Substitutions in a nanobody against a DUF2249 domain-containing protein

The target is a DUF2249 domain-containing protein from unclassified Gammaproteobacteria.

Target sequence: MRAKEITLDACDLEPPEPYELATAALKNLQPGEYVRLLIPRQPRILYPWLAEHSFMATTRRINDELFEIFIWAGHDTDTGSEINHMLK

Starting nanobody, numbered sequentially along the chain: QVQLQESGGGLVQPGGSLRLSCAASGSDVDIKRMGWYRQAPGKQRELVAAISKSGRANYADSVKGRFTISRDNAKNTVYLQMNSLKPEDTAVYYCTARTSSRAGSYWGQGTQVTVSS

The predicted pose of the binder on its target:
């Protein structure tokens, strides 16, 4: 995989801190980068923010208390293709 | 900056055990989360286990009951006790750490674990 991961482990954080961590990282996201966010529950307020700011996301449930959310810029189609292939 | 040094990898027969260690160094760092990822040949890196400063741990389902993560906060060191090892556990194991001063995780260089007869 050529895309570069920014790993954000927010499992020790309480809302809204995971949202603040993710949005801060995404505002500085460069071409060819994506965020992998680890959280203990799905973040309701993050998803509307992602859509509003043209980010794509795919959520993978690892178990009942652990989720991975892969987030990339919507116009970065090469990065999106790599992530979609990885998650098949 | 934080540097992570893994140790404890090696060759072991199926059913055996290994204990991985990872020490974080850097002046006066506050390390909030430490963890282990692994990457097998031809596969993407996957989470194995992670642990908060408070001791709360998260595990991938594939290792639950066989692997135990722990940490020594005074030494900024994380451990992974791997029991009942299987050939599918063969991978490079990477240590990770998230500090209070940076959102993104730091990564170690990895240690090889090979489970083979």
């Amino acid at each position: 995989m050529r895309a570069k991961e920014i790993t954000l482990d927010a499992c020790d954080l309480e809302p809204p801190e995971p949202y603040e961590l993710a949005t801060a990282a995404l505002k500085n996201l460069q071409p060819g980068e994506y965020v992998r966010l680890l959280i203990p529950r799905q973040p309701r307020i993050l998803y509307p923010w992602l859509a509003e700011h043209s980010f794509m996301a795919t959520t993978r449930r690892i178990n009942d208390e652990l989720f991975e959310i892969f987030i990339w810029a919507g116009h970065d189609t090469d990065t999106g293709s790599e992530i979609n292939h990885m998650l098949k | 900056q934080v540097q992570l040094q893994e140790s404890g990898g090696g060759l072991v027969q199926p059913g055996g055990s290994l204990r991985l260690s990872c020490a974080a160094s850097g002046s006066d760092v506050d390390i909030k989360r430490m963890g282990w990822y692994r990457q097998a040949p031809g596969k993407q890196r996957e989470l194995v286990a992670a642990i908060s400063k408070s001791g709360r741990a998260n595990y991938a389902d594939s290792v639950k009951g066989r692997f135990t993560i722990s940490r020594d906060n005074a030494k900024n060191t994380v451990y992974l006790q791997m029991n009942s090892l299987k050939p599918e556990d063969t991978a490079v194991y990477y240590c990770t750490a998230r500090t209070s001063s940076r959102a993104g995780s730091y990564w170690g260089q990895g240690t090889q674990v090979t489970v083979s007869s």

All structures and outcomes here are computed predictions, not measurements.

Q: Would Gly104Glu, in CDR3, bind the target better or worse than the starting design, our first reference?

A: Better, by prediction. Gly104 only grazes target Ile6, Thr7 and Leu8, whereas glutamate rests against Ile6. No salt bridge appears, so the gain may come from the carbon stem of the side chain covering a hydrophobic neighbour. This variant becomes the reference, the design on which further trials build.

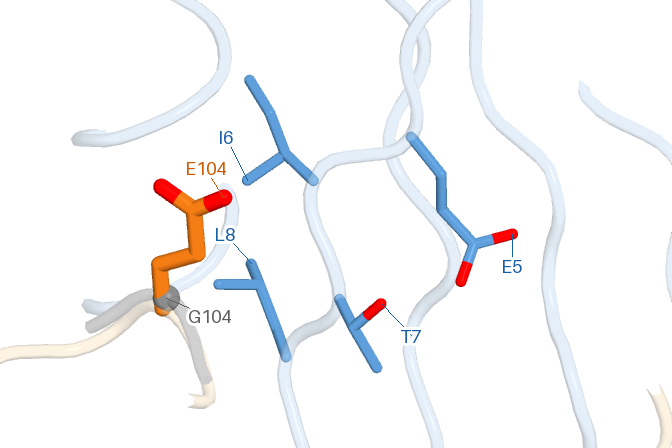
Gly104Glu beside target Ile6, Thr7 and Leu8, with the old residue in gray, the new side chain in orange and target residues in blue. Dashes in these pictures mark polar contacts in a single prediction; the text follows the consensus of the predictions, so the two can differ.

Q: Does Ala103Asn help, hurt or make no difference?

A: It hurts predicted binding badly. Ala103 in CDR3 sits against target Leu21, a helix residue, and with asparagine the nanobody cannot be placed reliably. A larger, polar amide probably suits this greasy spot less well than a methyl group does.

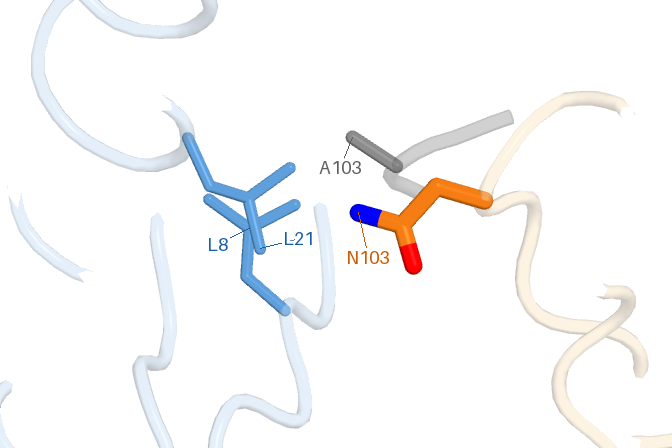
Ala103Asn with target Leu8 and Leu21.

Q: Would ordering Arg33Asn/Tyr59Phe/Arg98Phe give us a better binder than we have now?

A: No, a far worse one is expected. In the reference, Arg33 in CDR1 forms a salt bridge with target Asp9, while Arg98 in CDR3 pairs with target Asp12 and hydrogen-bonds to the Asp9 backbone. Tyr59 in CDR2 bonds through its backbone to target Asn63. The variant has no dependable pose. Removing two positive charges from an acidic patch is a plausible cause, though this trial cannot separate the three substitutions.

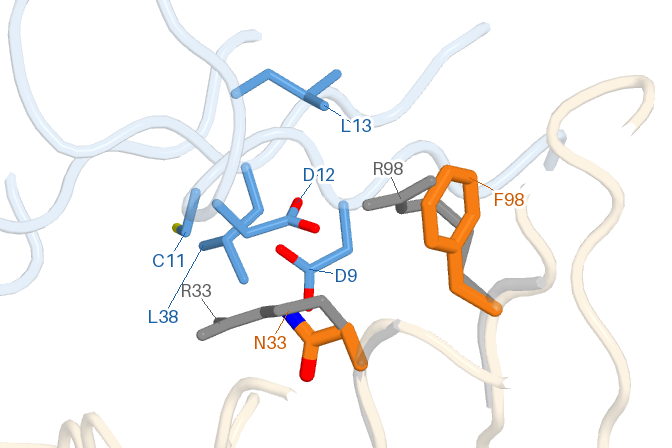
Arg33Asn/Arg98Phe, laid onto the reference pose, near target Asp9, Cys11 and Asp12.

Q: Would Asn58Gly/Ala103Lys bind better or worse than the reference?

A: Far worse, as modelled. Asn58 in CDR2 normally leans on target Leu66, and Ala103 on target Leu21. The variant docks differently, with Gly58 skimming target Asp12 and Leu13 and Lys103 finding no lasting partner. Either lost leucine contact could have unsettled the original arrangement.

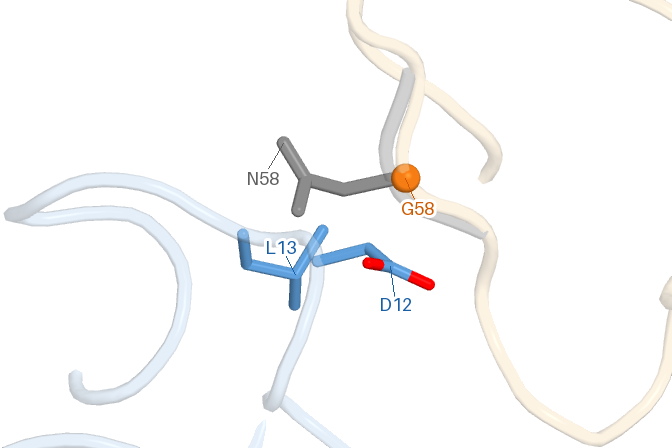
Asn58Gly near target Asp12 and Leu13, with the reference binder laid onto the variant's pose.

Q: How should we rate Ser105Pro: helpful, harmful or neutral?

A: Very harmful, in the prediction. Ser105 in CDR3 pairs backbone to backbone with target Thr7 and adds a side-chain hydrogen bond to that backbone. Proline, which has neither an amide hydrogen nor a hydroxyl, still touches Thr7 but makes neither bond. The damage seems to spread, as binder Leu47, Arg98 and Glu104 lose their interactions with target Leu38, Asp12 and Ile6, respectively.

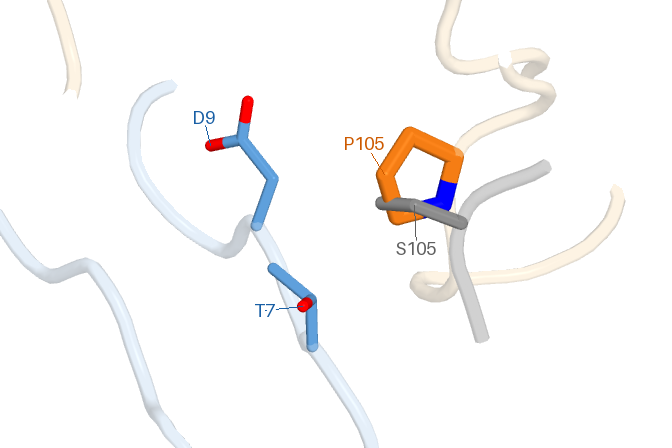
Ser105Pro beside target Thr7 and Asp9.

Q: Would ordering Arg33Asn alone get us a better binder?

A: No, it is predicted to be much worse. Arg33 lies across target Asp9, Cys11 and Asp12. Asparagine still reaches both aspartates, but gives up Cys11 and trades the Asp9 salt bridge for a hydrogen bond. New contacts from binder Ser52 to target Asp12 and binder Asp61 to target Asn63 do not compensate, suggesting that arginine's charge, reach or both matter.

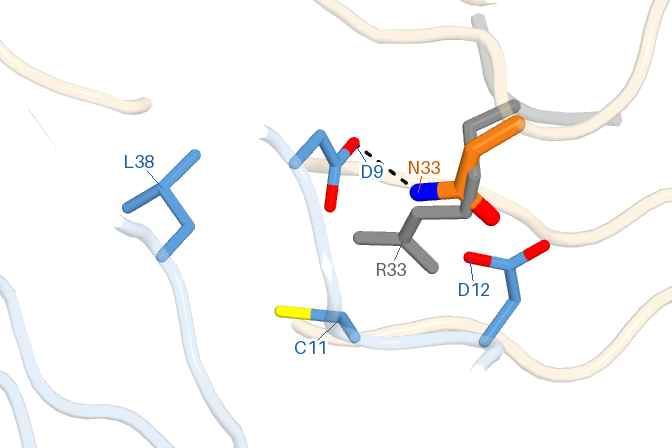
Arg33Asn with target Asp9, Cys11, Asp12 and Leu38.

Q: Would Arg33Val/Tyr59Leu/Ser105Gly bind more or less well than the reference?

A: Much less well, by prediction, and no trustworthy pose emerges. Valine cannot reproduce the salt bridge from Arg33 to target Asp9, and glycine lacks the hydroxyl that Ser105 offers target Thr7. Leucine could in principle keep the backbone bond from position 59 to target Asn63. Arg33 is a likely suspect, given the previous trial, but the blame cannot be apportioned.

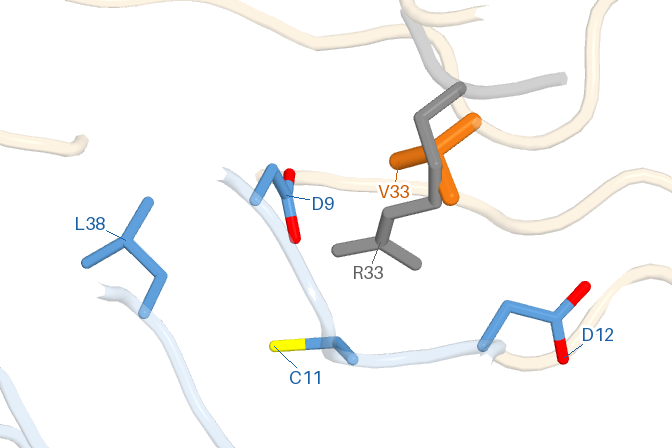
Arg33Val near target Asp9, Cys11 and Asp12.

Q: Does Tyr59Asn help, hurt or leave things as they are?

A: It hurts modelled binding, although the backbone bond to target Asn63 survives. The contacts shift elsewhere: binder Ser52 gains a hydrogen bond to target Asp12, while Arg98 loses its salt bridge to that aspartate and settles against target Asp9. The side chain at 59 may therefore act indirectly, through how the nanobody sits.

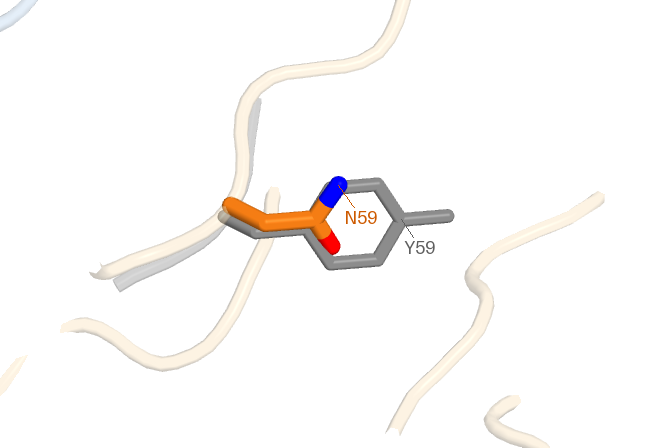
Tyr59Asn, with no target residue near enough to draw.

Q: If we ordered Lys32His/Ser52Ala, would we have a better binder?

A: No, we should expect a worse one. Lys32 in CDR1 and Ser52 in CDR2 both brush target Asp12. Histidine makes fuller contact, while alanine stays marginal. Binder Arg98 gains contacts with target Asp9, Cys11 and Leu13, but framework Leu47 parts from target Leu38. This mixture does not clearly explain the decline.

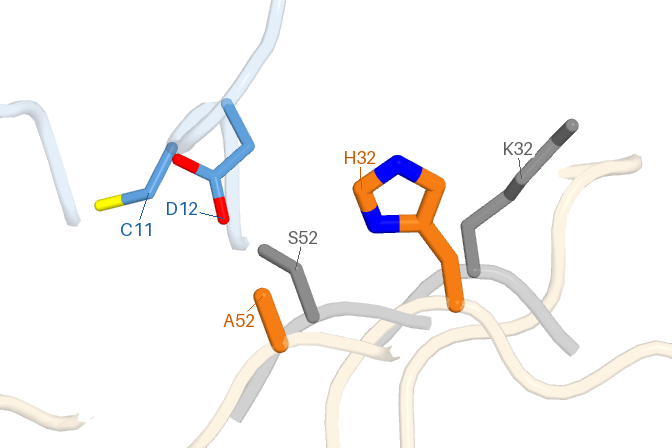
Lys32His/Ser52Ala beside target Cys11 and Asp12.

Q: Would Ser105Met bind better or worse than the reference?

A: Far worse, according to the prediction. Methionine keeps the backbone pairing with target Thr7 and extends to target Asp9, but loses serine's side-chain hydrogen bond. That loss, or the cost of fitting a long, flexible chain here, may contribute, though the contacts alone do not account for so large a drop.

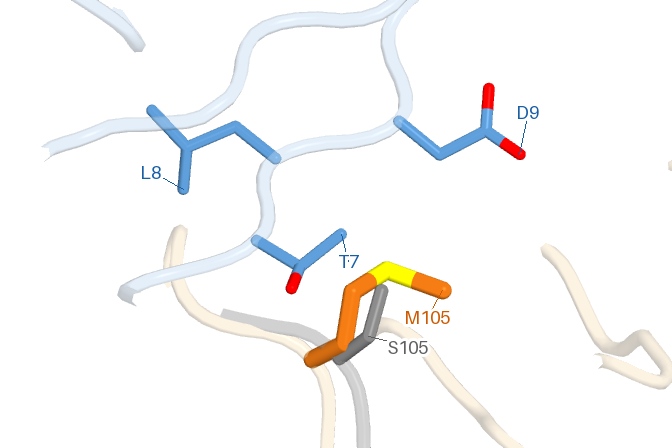
Ser105Met along target Thr7, Leu8 and Asp9.

Q: Is Arg33Lys helpful, harmful or neutral?

A: Strongly harmful to computed binding. Lysine keeps the positive charge, yet the nanobody no longer has a well-defined placement. Charge alone appears insufficient. Arginine's flat guanidinium group can donate several hydrogen bonds, and it probably fits over target Asp9, Cys11 and Asp12 in a way that lysine's amine cannot.

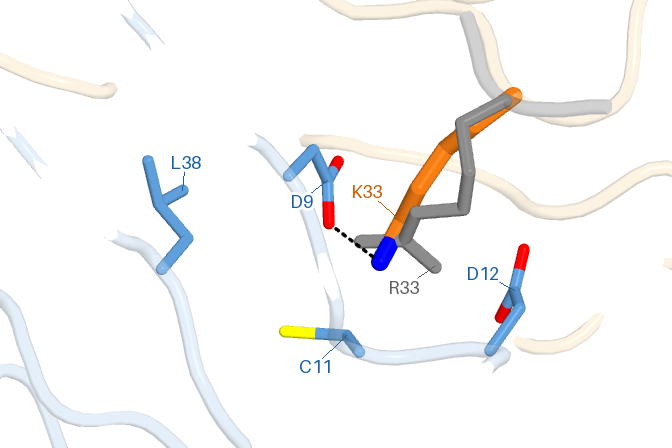
Arg33Lys with target Asp9, Cys11 and Asp12.

Q: Would an order for Asn58Tyr bring us a better binder?

A: No, the prediction is for a far worse one. Asn58 fits against target Leu66, while the tyrosine variant yields no reliable complex. The aromatic ring may be too bulky for this site, though there are no new contacts to confirm that.

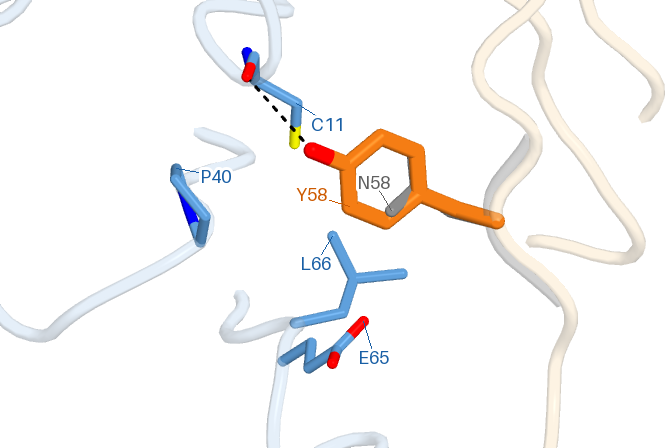
Asn58Tyr among target Cys11, Pro40, Glu65 and Leu66.

Q: Would Ser52Thr/Asn58Asp/Ala103Asp bind better or worse than the reference?

A: Much worse, as computed, with the pose left uncertain. The original residues meet target Asp12, Leu66 and Leu21, respectively, the first only lightly. Putting carboxylates beside leucines, on a target face that is already acidic, is plausibly costly, but no single substitution is isolated.

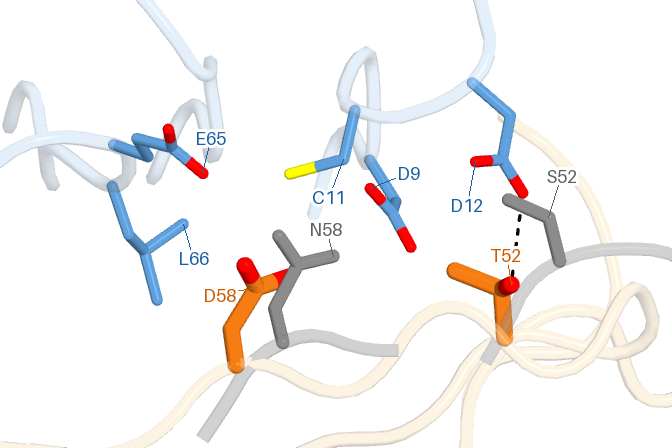
Ser52Thr/Asn58Asp near target Asp9, Asp12, Glu65 and Leu66.

Q: Does Arg56Lys/Tyr59Val help, hurt or make no difference?

A: It helps predicted binding. Position 56 in CDR2 has no persistent target contact with either side chain, and Val59 makes the same backbone bond to target Asn63 as tyrosine. The contacts explain neither the gain nor which substitution supplies it. Both are carried into the new reference.

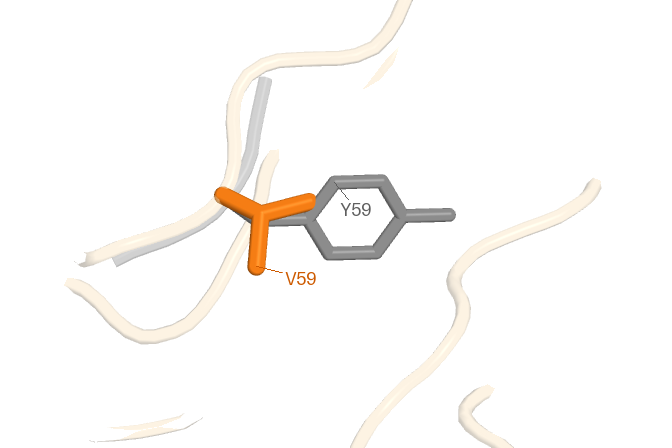
Tyr59Val, with no target residue within drawing range.

Q: Would ordering Asp28Gly/Asn58Ser/Ser105Leu improve on the binder we have now?

A: Yes, a better binder is predicted. Position 28 in CDR1 makes no steady contact before or after. Ser58 exchanges packing against target Leu66 for a hydrogen bond to target Asn63. Leu105 keeps the backbone pairing with target Thr7 and also covers Asp9. Ser105 already lacks its side-chain bond in this reference, which may make it cheaper to replace than in the methionine trial.

Elsewhere, binder Arg33 takes over the salt bridge to target Asp12 from Arg98, and framework Tyr37 leaves target Arg36 and hydrogen-bonds to target Glu68. No substitution can be credited alone, and all three enter the reference.

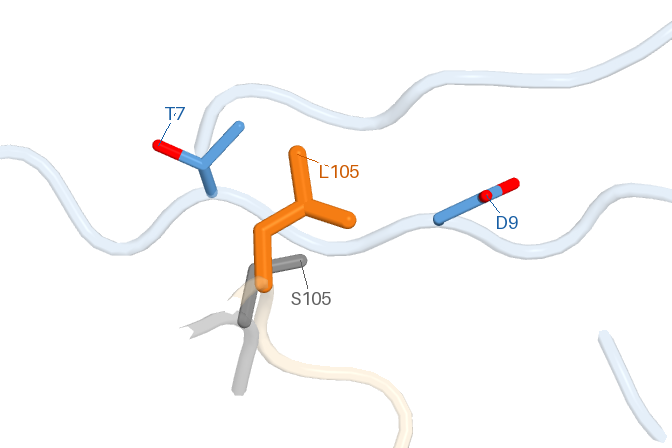
Ser105Leu beside target Thr7 and Asp9.

Q: Would Ser52Leu/Glu104Ile bind better or worse than this reference?

A: Far worse, in the prediction. Leu52 presses on target Asp12, which serine only skims. Ile104 gives up glutamate's packing against target Ile6 and Leu8, making just glancing contact with Thr7 and Leu8. The Asp12 salt bridge passes from binder Arg33 back to Arg98, and the bonds from Tyr37 to target Glu68 and from Arg98 to target Cys11 vanish. Leucine may crowd the acidic loop, or branched isoleucine may fit poorly against the strand.

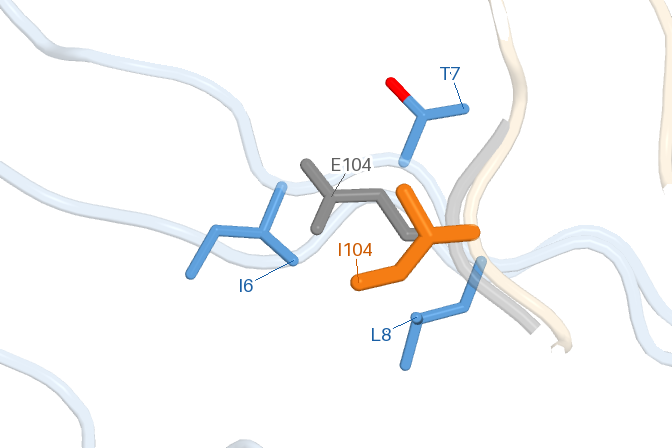
Glu104Ile along target Ile6, Thr7 and Leu8.

Q: How does Arg98Lys/Leu105His rate: helpful, harmful or neutral?

A: Very harmful, as modelled. Arg98 now bonds to the backbones of target Asp9 and Cys11, forms a salt bridge with Asp9 and lies against Leu13. Lysine pairs with Asp12 instead and makes neither backbone bond. His105 keeps leucine's contacts and adds a hydrogen bond to target Asp9. Binder Arg33 loses its bridge to Asp12, while Leu47 and Glu104 slip from target Leu38 and Leu8. The lost arginine network looks the likelier cause, though histidine is not cleared.

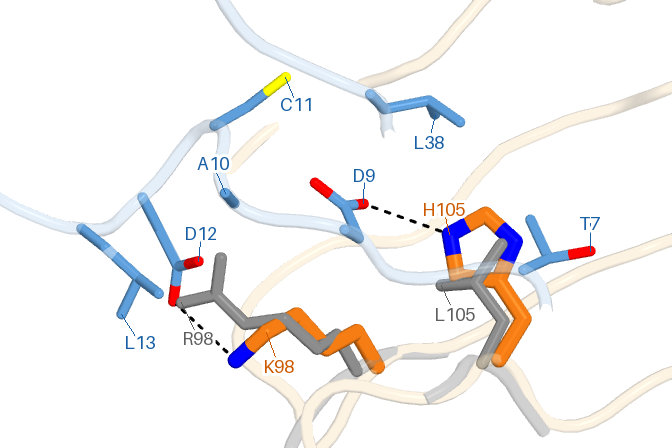
Arg98Lys/Leu105His with target Thr7, Asp9, Cys11, Asp12 and Leu13.

The best design carries Asp28Gly/Arg56Lys/Asn58Ser/Tyr59Val/Gly104Glu/Ser105Leu. It is predicted to bind far better than the start, and its interface is modelled with confidence.

Final sequence: QVQLQESGGGLVQPGGSLRLSCAASGSGVDIKRMGWYRQAPGKQRELVAAISKSGKASVADSVKGRFTISRDNAKNTVYLQMNSLKPEDTAVYYCTARTSSRAELYWGQGTQVTVSS

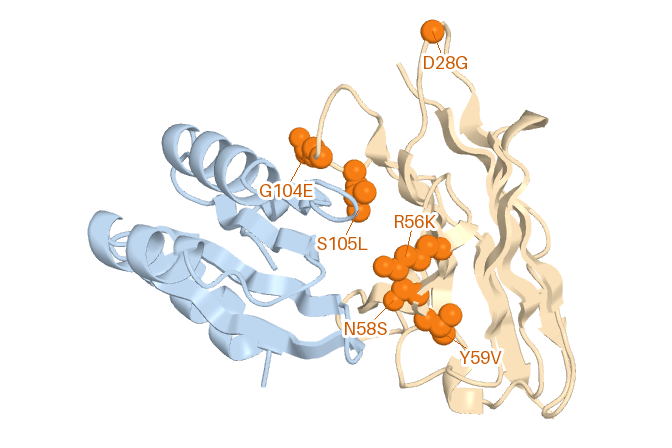
The final complex, with the target in pale blue, the binder in pale orange and side chains that differ from the start as orange spheres.

For this target, the predictions favor arginines at binder positions 33 and 98, facing the acidic stretch around target Asp9 and Asp12. The evidence is firmest at 33, where even lysine fails, since 98 is changed only alongside other positions. They also favor a CDR3 that pairs its backbone with target Thr7 and Asp9, with a small alanine at 103 against target Leu8 and Leu21, and glutamate at 104 over Ile6 and Leu8. Position 105 takes serine or, together with its accompanying substitutions, leucine.

In CDR2, the favored designs have a small, neutral, polar residue at 58 and a backbone bond from 59 to target Asn63. The framework completes the modelled interface, although no trial varies it: Leu47 meets target Leu38, Ile62 and Leu66, Trp107 covers target Thr7, and Tyr37, Arg45 and Asp61 pair with target Glu68, Glu5 and Arg61.

The predictions argue against replacing either of the two key arginines, and against larger polar or charged residues at 103, tyrosine at 58, asparagine at 59, and proline or methionine at 105.